# Side-chain preferences at the interface between a minibinder and a DsrE family protein

Target, a DsrE family protein: MEHHAGKKLVVLWTSGEKITAMNMVMLYCLNSKLKGWWDEVTLLVWGASTGLLAEDGEIQTYLSTLQEAGVEVIACKKCAENLGAAEKLENLGVKVFYTGQYLTEKIQSGHKILSV

Starting minibinder, 70 residues: NLLNYLLGKGYTLAQAKIIVGIMYGQSKSKKEKRELKKLYKRIARLNGEYSEKMDEELDRRADIYALMDQ

Backbone model:
């Protein structure tokens, strides 16, 4: 039981600060997947990070690398709509939906949560 | 060869491309970088990412790739 859920990571990415995004958040997601540290890695974009992802080309290049490595990237629809970014994120391959229930279910099922 | 090694370790073609790209970004050898760029493009083509823009993709990613093995 713990092995199944205990090796699944959700990274709740809220910060819009670019240095932290590139040097910690996206770097950890990439290394976690490529080095096999986690069985599943999901990057959940929620908050100020939504604007950074929608508008910064270097971050979008990093996003493409994460997706190619097998990191699932999802985003809060409400945040994306408030910023006029939902279509942009979907065009980048990000699944956009109302993520509150999703996060709740992952926490309650024993997934590991890292908030940045 | 490197690609067969990476596939034998269980990496997908997409993951192998990224790893080769990271090696490219970190390499200080002009000869090694030329061979890694060729390999990067070969893996991308095998993965169905055929494009004349693969040099541009690797160059665009190079600075990011140089830092990713931290």
């Amino acid at each position: 039981m713990e092995h199944h859920a205990g090796k699944k990571l959700v990274v709740l990415w809220t910060s819009g600060e670019k240095i932290t995004a590139m040097n910690m958040v996206m770097l950890y997601c990439l290394n976690s997947k490529l080095k096999g540290w986690w069985d599943e890695v999901t990057l959940l974009v929620w908050g100020a990070s939504t604007g950074l992802l929608a508008e910064d080309g270097e971050i979008q290049t990093y996003l493409s690398t994460l997706q190619e490595a097998g990191v699932e990237v999802i985003a809060c629809k409400k945040c994306a709509e408030n910023l006029g970014a939902a279509e942009k994120l979907e065009n980048l391959g990000v699944k956009v939906f109302y993520t509150g229930q999703y996060l709740t279910e992952k926490i309650q099922s024993g997934h590991k949560i890292l908030s940045v | 060869n490197l690609l067969n090694y990476l596939l034998g370790k269980g990496y997908t073609l997409a993951q192998a491309k990224i790893i080769v790209g990271i090696m490219y970004g970190q390499s200080k050898s002009k000869k090694e970088k030329r061979e890694l760029k060729k390999l990067y493009k070969r893996i991308a083509r095998l993965n169905g990412e055929y494009s004349e823009k693969m040099d541009e993709e690797l160059d665009r990613r190079a600075d990011i790739y140089a830092l990713m093995d931290q």

The site lay on helices of the target. Helix 2 of the binder met target Leu34, Thr65, Glu68 and Ala69, while helix 4 and the tail beyond it extended across target Thr61 and Tyr62 to Leu27, Leu30 and Lys35. All structures and changes in binding were computed, not measured. Each step edited the incumbent, the best binder up to that point.

## Helix 2 and the C-terminal contacts

The first step combined Q15M, I18N and R60T. Binder Gln15 had rested against target Leu34 and Ala69, hydrogen-bonding to the latter's backbone; binder Ile18 had covered target Thr65, Glu68 and Ala69; binder Arg60 had grazed target Thr61. The variant was predicted to bind far worse and could not be placed reliably. Putting a polar amide at a packed position was one plausible cause.

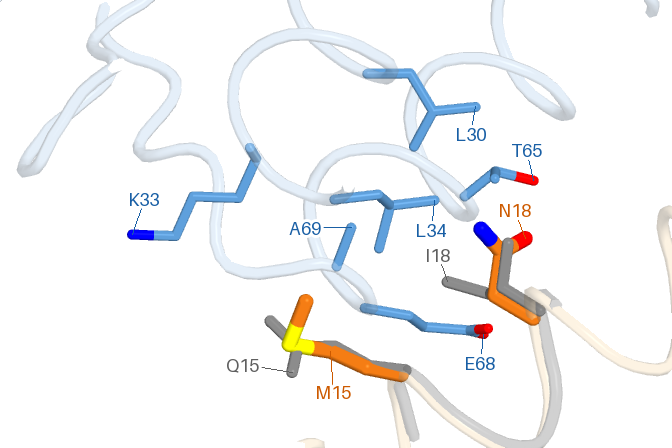
I18N and Q15M overlaid on the starting pose, with old side chains gray, new ones orange, and target residues, including Leu34 and Ala69, blue. Each close-up shows one of several predicted models, with close polar atoms joined by dashes; a bond that most other predictions lack is treated as absent in the text.

Next came K37R, Y65T and M68Q. Binder Lys37 had made no lasting contact, Tyr65 had brushed target Thr65, and binder Met68 had lain against target Leu27 and Leu30. This design outperformed the start in silico and became the incumbent. The glutamine retained target Leu27, and binder Arg61 settled against target Thr65, but no single edit could be credited.

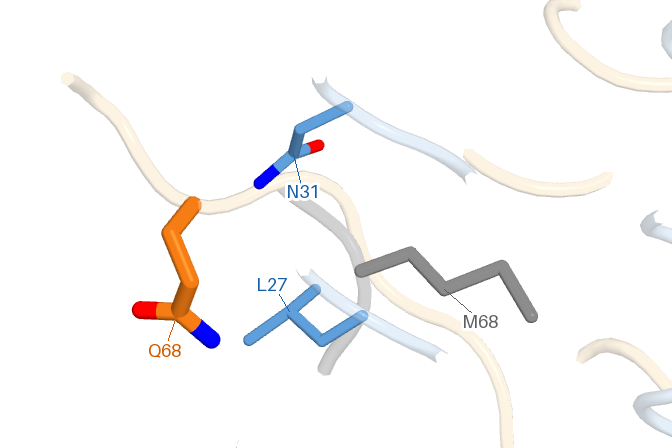
M68Q beside target Leu27 and Asn31.

K17E, I18A and L67V altered the binder's salt bridge to target Glu68, the adjacent packed isoleucine and a leucine without a stable partner. The variant came out far behind in the prediction, with no dependable binding mode. Charge repulsion and lost hydrophobic bulk could both have contributed.

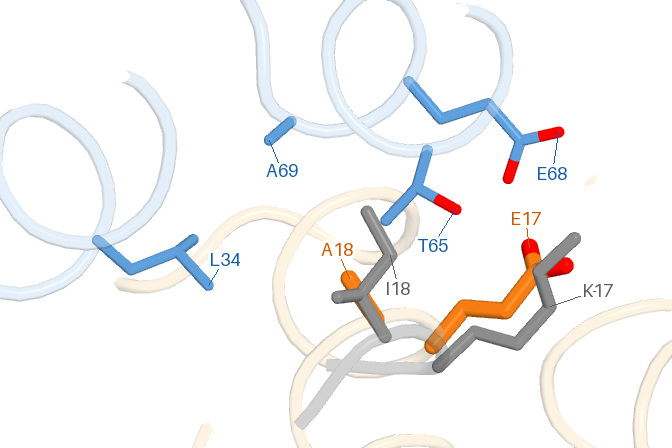
I18A and K17E overlaid on the earlier pose, near target Thr65 and Glu68.

L67R changed that unengaged leucine alone. It was predicted to strengthen binding and was kept. The arginine formed a salt bridge with target Glu58, which apparently outweighed the new proximity of binder Asp63 to the same carboxylate.

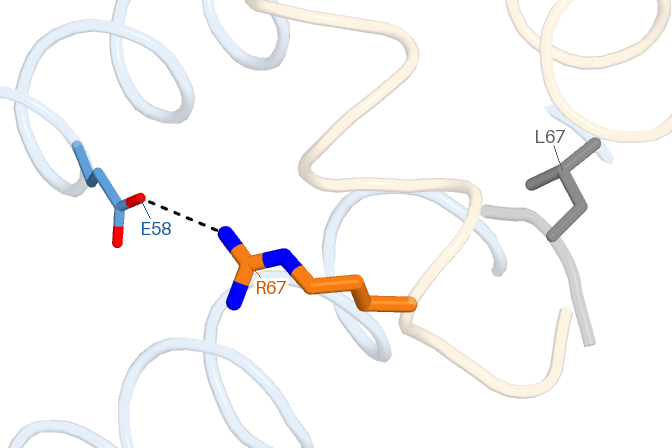
L67R beside target Glu58.

A14L, Q15N and R61A followed. Binder Ala14 had touched target Glu68, and the glutamine had bonded to the target backbone. Binder Arg61 had hydrogen-bonded to target Ser64 and Thr65 while pairing with Glu68. The combination underperformed badly in silico and gave no trustworthy complex. Crowding, a shortened amide and loss of the arginine's bonds were all possible causes.

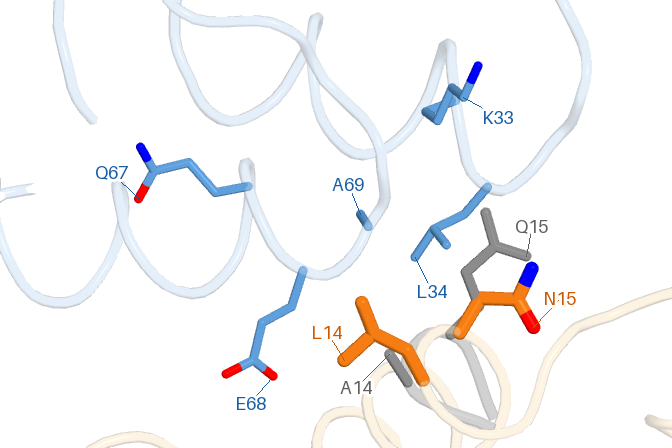
Q15N and A14L overlaid on the earlier pose, near target Leu34, Glu68 and Ala69.

## Along helix 4

L58I, T65Y and R67L replaced two binder residues lacking persistent contacts and the arginine paired with target Glu58. The design came out ahead in the prediction, and all three edits were carried forward. The restored tyrosine and leucine only skimmed the target. However, binder Arg60 now leaned on target Thr61, and binder Gln68 exchanged a bond to the backbone of target Met22 for one to Asn31 and packing against Leu30. Binder Ile64 lost target Met22 and Glu58. The gain may have reflected a resettling of the helix.

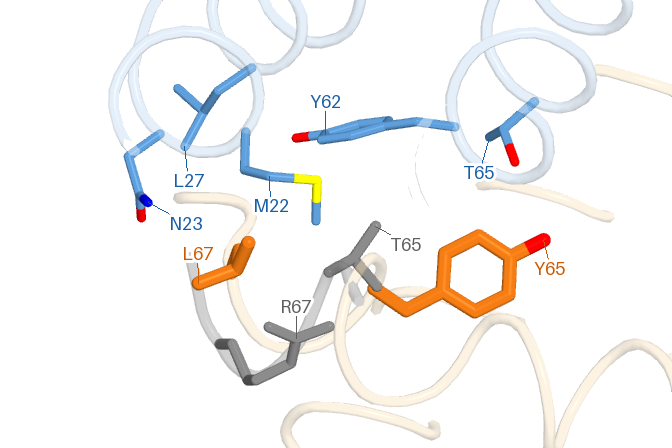
R67L and T65Y with target Met22, Asn23, Leu27, Tyr62 and Thr65.

D59E, R61K and L67R changed a noncontacting aspartate, the arginine spanning target Ser64, Thr65 and Glu68, and the leucine skimming target Met22, Asn23, Leu27 and Tyr62. Together they were predicted to weaken binding. Binder Lys61 kept the salt bridge but missed target Ser64, perhaps because an amine cannot span as many partners as a guanidinium group. Binder Arg67 this time bonded to target Asn23 instead of Glu58.

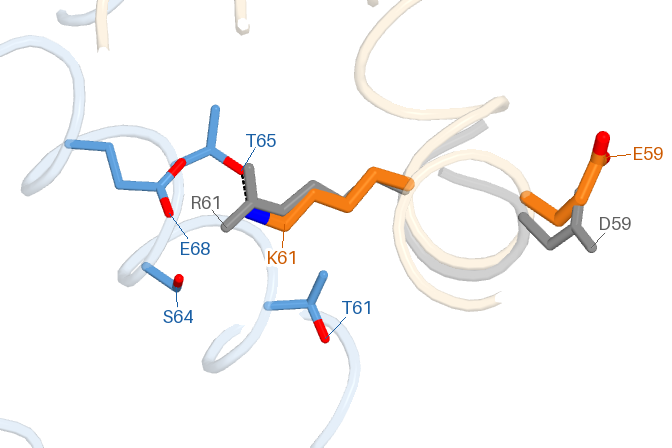
R61K and D59E with target Thr61, Ser64, Thr65 and Glu68.

## Around target Leu34 and Ala69

Q15F replaced the glutamine that touched target Leu34 and bonded to the backbone of Ala69. Predicted binding was far worse. The ring lay against target Lys33, Leu34 and Ala69 but could not supply the hydrogen bond. Binder Tyr11 also lost its bond to the backbone of target Leu34, and binder Ile18 traded target Thr65 for Leu34.

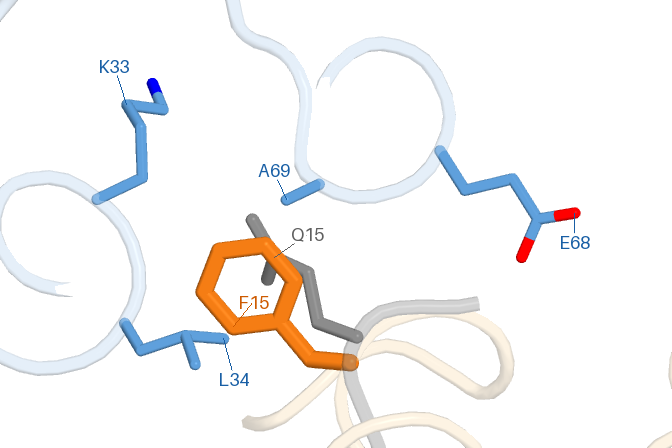
Q15F among target Lys33, Leu34 and Ala69.

Q15Y put tyrosine in place of the same backbone-bonded glutamine. It too fell far behind the incumbent in the prediction. The bond to target Ala69 survived, yet binder Tyr11 and Ile18 were disturbed as before, suggesting that aromatic bulk was the shared problem.

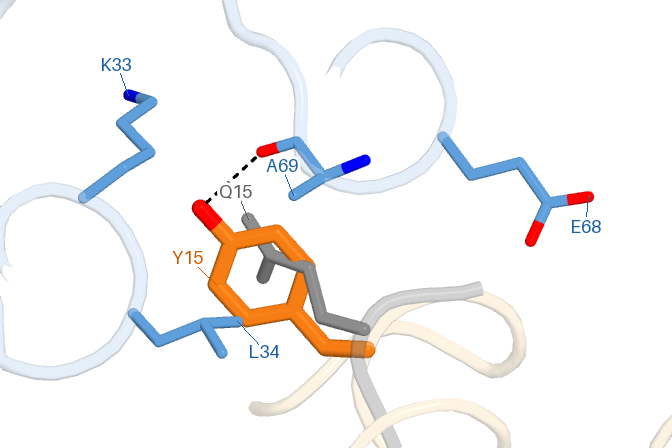
Q15Y among target Lys33, Leu34 and Ala69.

Y11I, I19M and I64L edited the tyrosine bonded to target Leu34, an isoleucine grazing that residue, and another seated on target Thr61 and Tyr62. The variant underperformed in silico. Binder Met19 pressed against target Leu34 and binder Leu64 added target Thr65, but position 11 disengaged. Extra packing seemingly did not repay the missing hydrogen bond, although the edits were not separated.

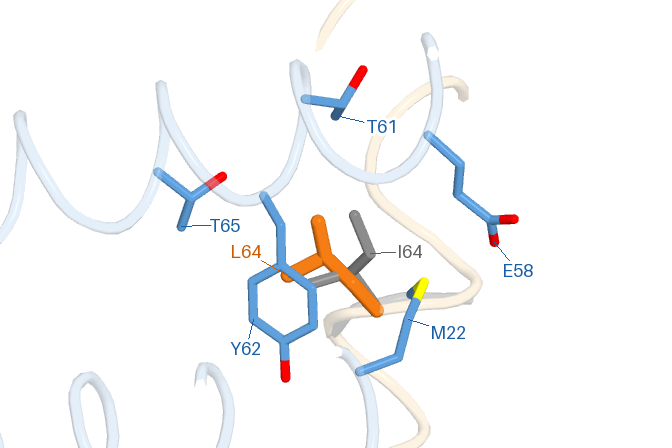
I64L beside target Thr61, Tyr62 and Thr65.

A14N, I18N and L67I changed the alanine against target Glu68, the isoleucine over target Thr65, Glu68 and Ala69, and the lightly engaged leucine. The design was predicted to bind much worse, and its placement was uncertain. As in the first step, suspicion fell on asparagine at binder position 18.

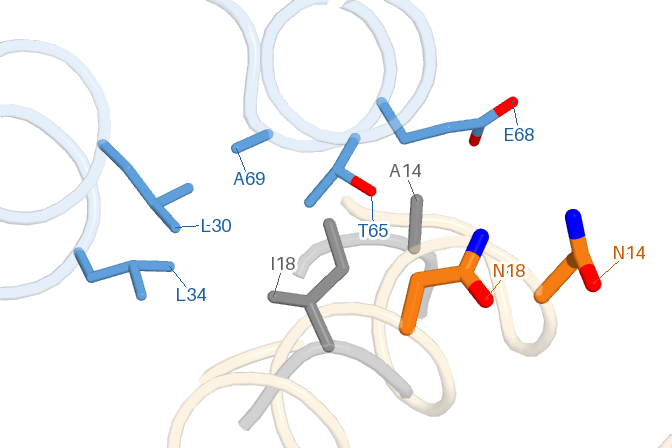
I18N and A14N near target Thr65, Glu68 and Ala69.

## The tail, the periphery and helix 2

A14N recurred with L67F and D69F, the latter replacing an aspartate salt-bridged to target Lys35. Predicted binding was essentially unchanged, and the incumbent stayed. Binder Asn14 still touched target Glu68, making it a less likely cause of the preceding result. Binder Phe67 met target Asn23 and Leu27, while binder Phe69 contacted target Leu27, Asn31, Lys35 and Trp37 and bonded to Asn31 through its own backbone. These contacts may have offset the lost salt bridge.

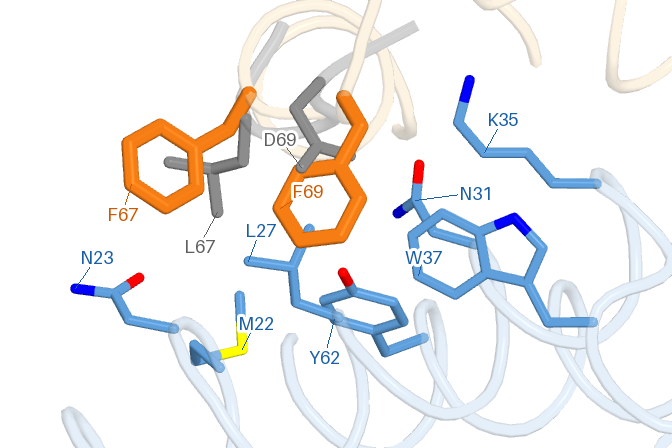
D69F and L67F with target Asn23, Leu27, Asn31, Lys35 and Trp37.

K9E, I18A and E49S involved a noncontacting lysine, the packed helix 2 isoleucine and a glutamate near the like-charged target Glu68. The variant underperformed by a wide margin in silico. Binder Ala18 scarcely reached target Thr65 and Glu68, and neither of the other new residues engaged the target. Lost packing probably outweighed any relief of repulsion.

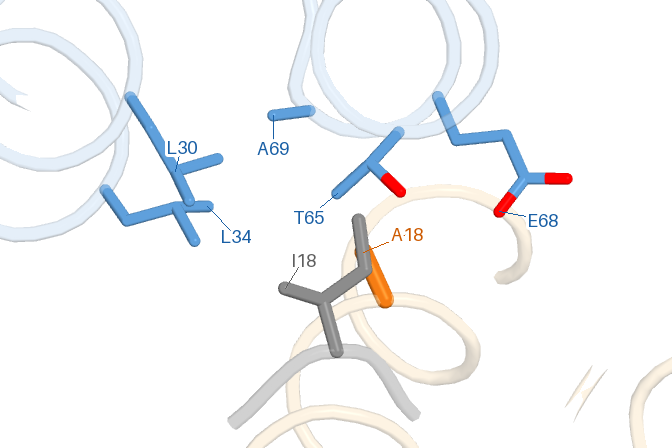
I18A facing target Thr65, Glu68 and Ala69.

K30E, K38R and L67M replaced two helix 3 lysines without steady partners and the leucine that skimmed the target. The prediction put this design about level with the incumbent, which was retained. Binder Met67 nestled against target Met22, Asn23 and Tyr62, so closer packing here appeared to add little.

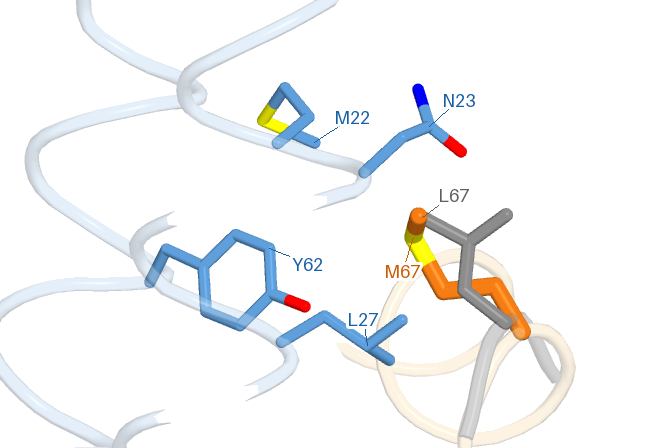
L67M beside target Met22, Asn23 and Tyr62.

E49T, D59E and L67R changed the glutamate near target Glu68, the noncontacting aspartate and the same leucine. The result was predicted to bind worse. Binder Arg67 again bonded to target Asn23, while binder Arg60 lost target Thr61 and binder Arg61 lost its hydrogen bond to target Thr65. The earlier benefit of L67R may have depended on reaching target Glu58, although D59E accompanied both unfavorable cases.

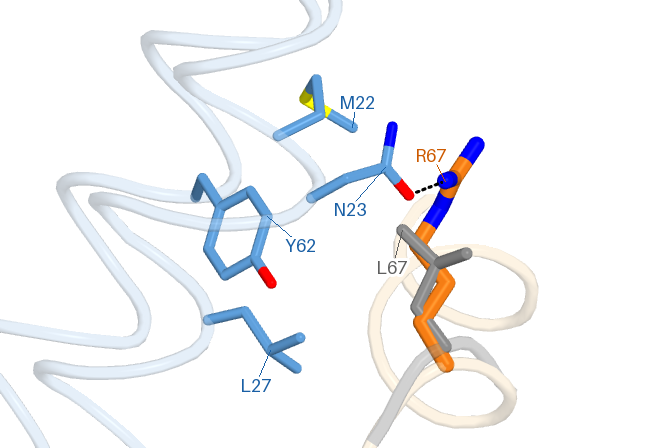
L67R beside target Met22, Asn23, Leu27 and Tyr62.

## Packing on either side of target Thr65

I18T, I19W and R60L altered the isoleucine covering target Thr65, Glu68 and Ala69, its neighbor grazing target Leu34, and the arginine on target Thr61. The variant came out far behind in the prediction. Binder Trp19 reached target Leu34 and Lys35, and the new leucine kept the arginine's contact. Binder Thr18, however, left its usual patch for target Leu34, which was the likeliest source of the loss.

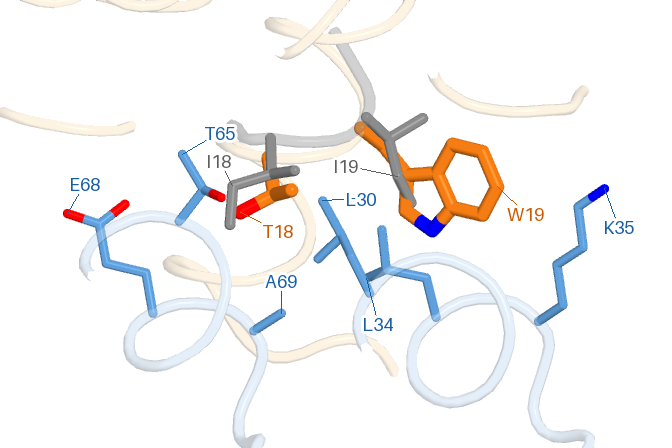
I18T and I19W near target Leu34, Lys35 and Thr65.

I64W enlarged the binder residue seated on target Thr61 and Tyr62. This edit was predicted to weaken binding greatly. The indole additionally touched target Met22 and Thr65, but binder Arg60 lost target Thr61 and binder Arg61 lost its bond to target Ser64. The large ring probably displaced its neighbors.

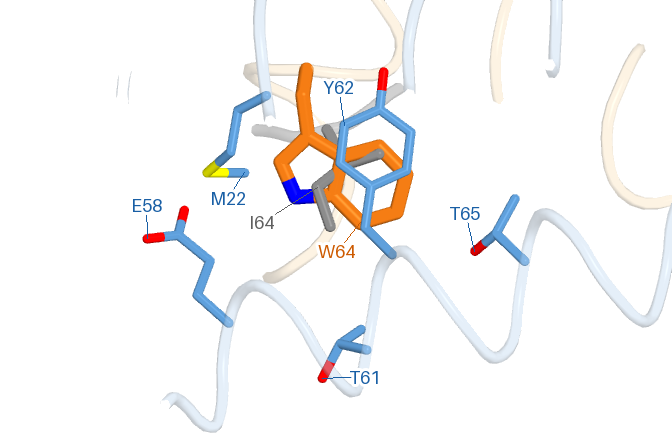
I64W among target Met22, Thr61, Tyr62 and Thr65.

I18F placed a ring where isoleucine had fitted against target Thr65, Glu68 and Ala69. It underperformed severely in silico, and no credible bound arrangement emerged. Hydrophobicity alone thus seemed insufficient without a suitable size and shape.

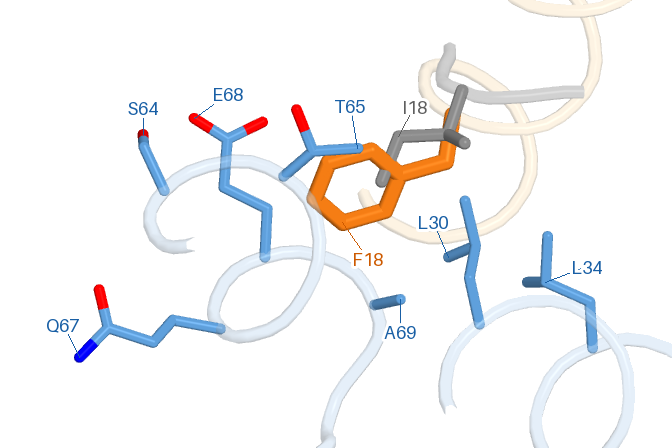
I18F overlaid on the earlier pose, near target Thr65, Glu68 and Ala69.

## The interface as a whole

The best design overall came from the sixth step: NLLNYLLGKGYTLAQAKIIVGIMYGQSKSKKEKRELRKLYKRIARLNGEYSEKMDEEIDRRADIYALQDQ

It differed from the start by K37R, L58I and M68Q, had a confidently modelled interface and was predicted to bind far better. None of these edits was tested alone.

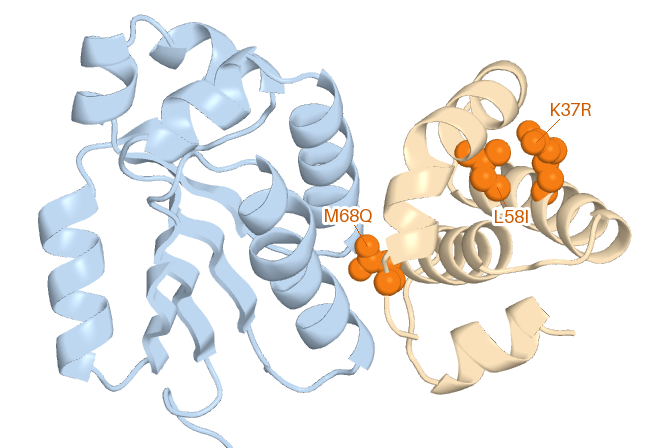
The final complex, with the target pale blue, the binder pale orange and side chains differing from the start as orange spheres.

On helix 2 of the binder, the predictions favored a medium-sized, branched hydrophobe, Ile18, over target Thr65, Glu68 and Ala69. Beside it they favored a slender Gln15 and the loop residue Tyr11, both bonded to the target backbone, and a positive Lys17 facing target Glu68. On helix 4, they favored Arg61, bridging target Ser64, Thr65 and Glu68, and a compact binder Ile64 on target Thr61 and Tyr62. Support for binder Tyr11, Lys17 and Arg61 came only from combined edits.

The binder's C-terminal end was more permissive. It accommodated a hydrogen-bonding Gln68, several hydrophobes at position 67, and either aspartate or phenylalanine at 69. The predictions argued most strongly against aromatic rings at binder positions 15, 18 and 64, even where they added contacts, and against designs with a small or polar residue at 18.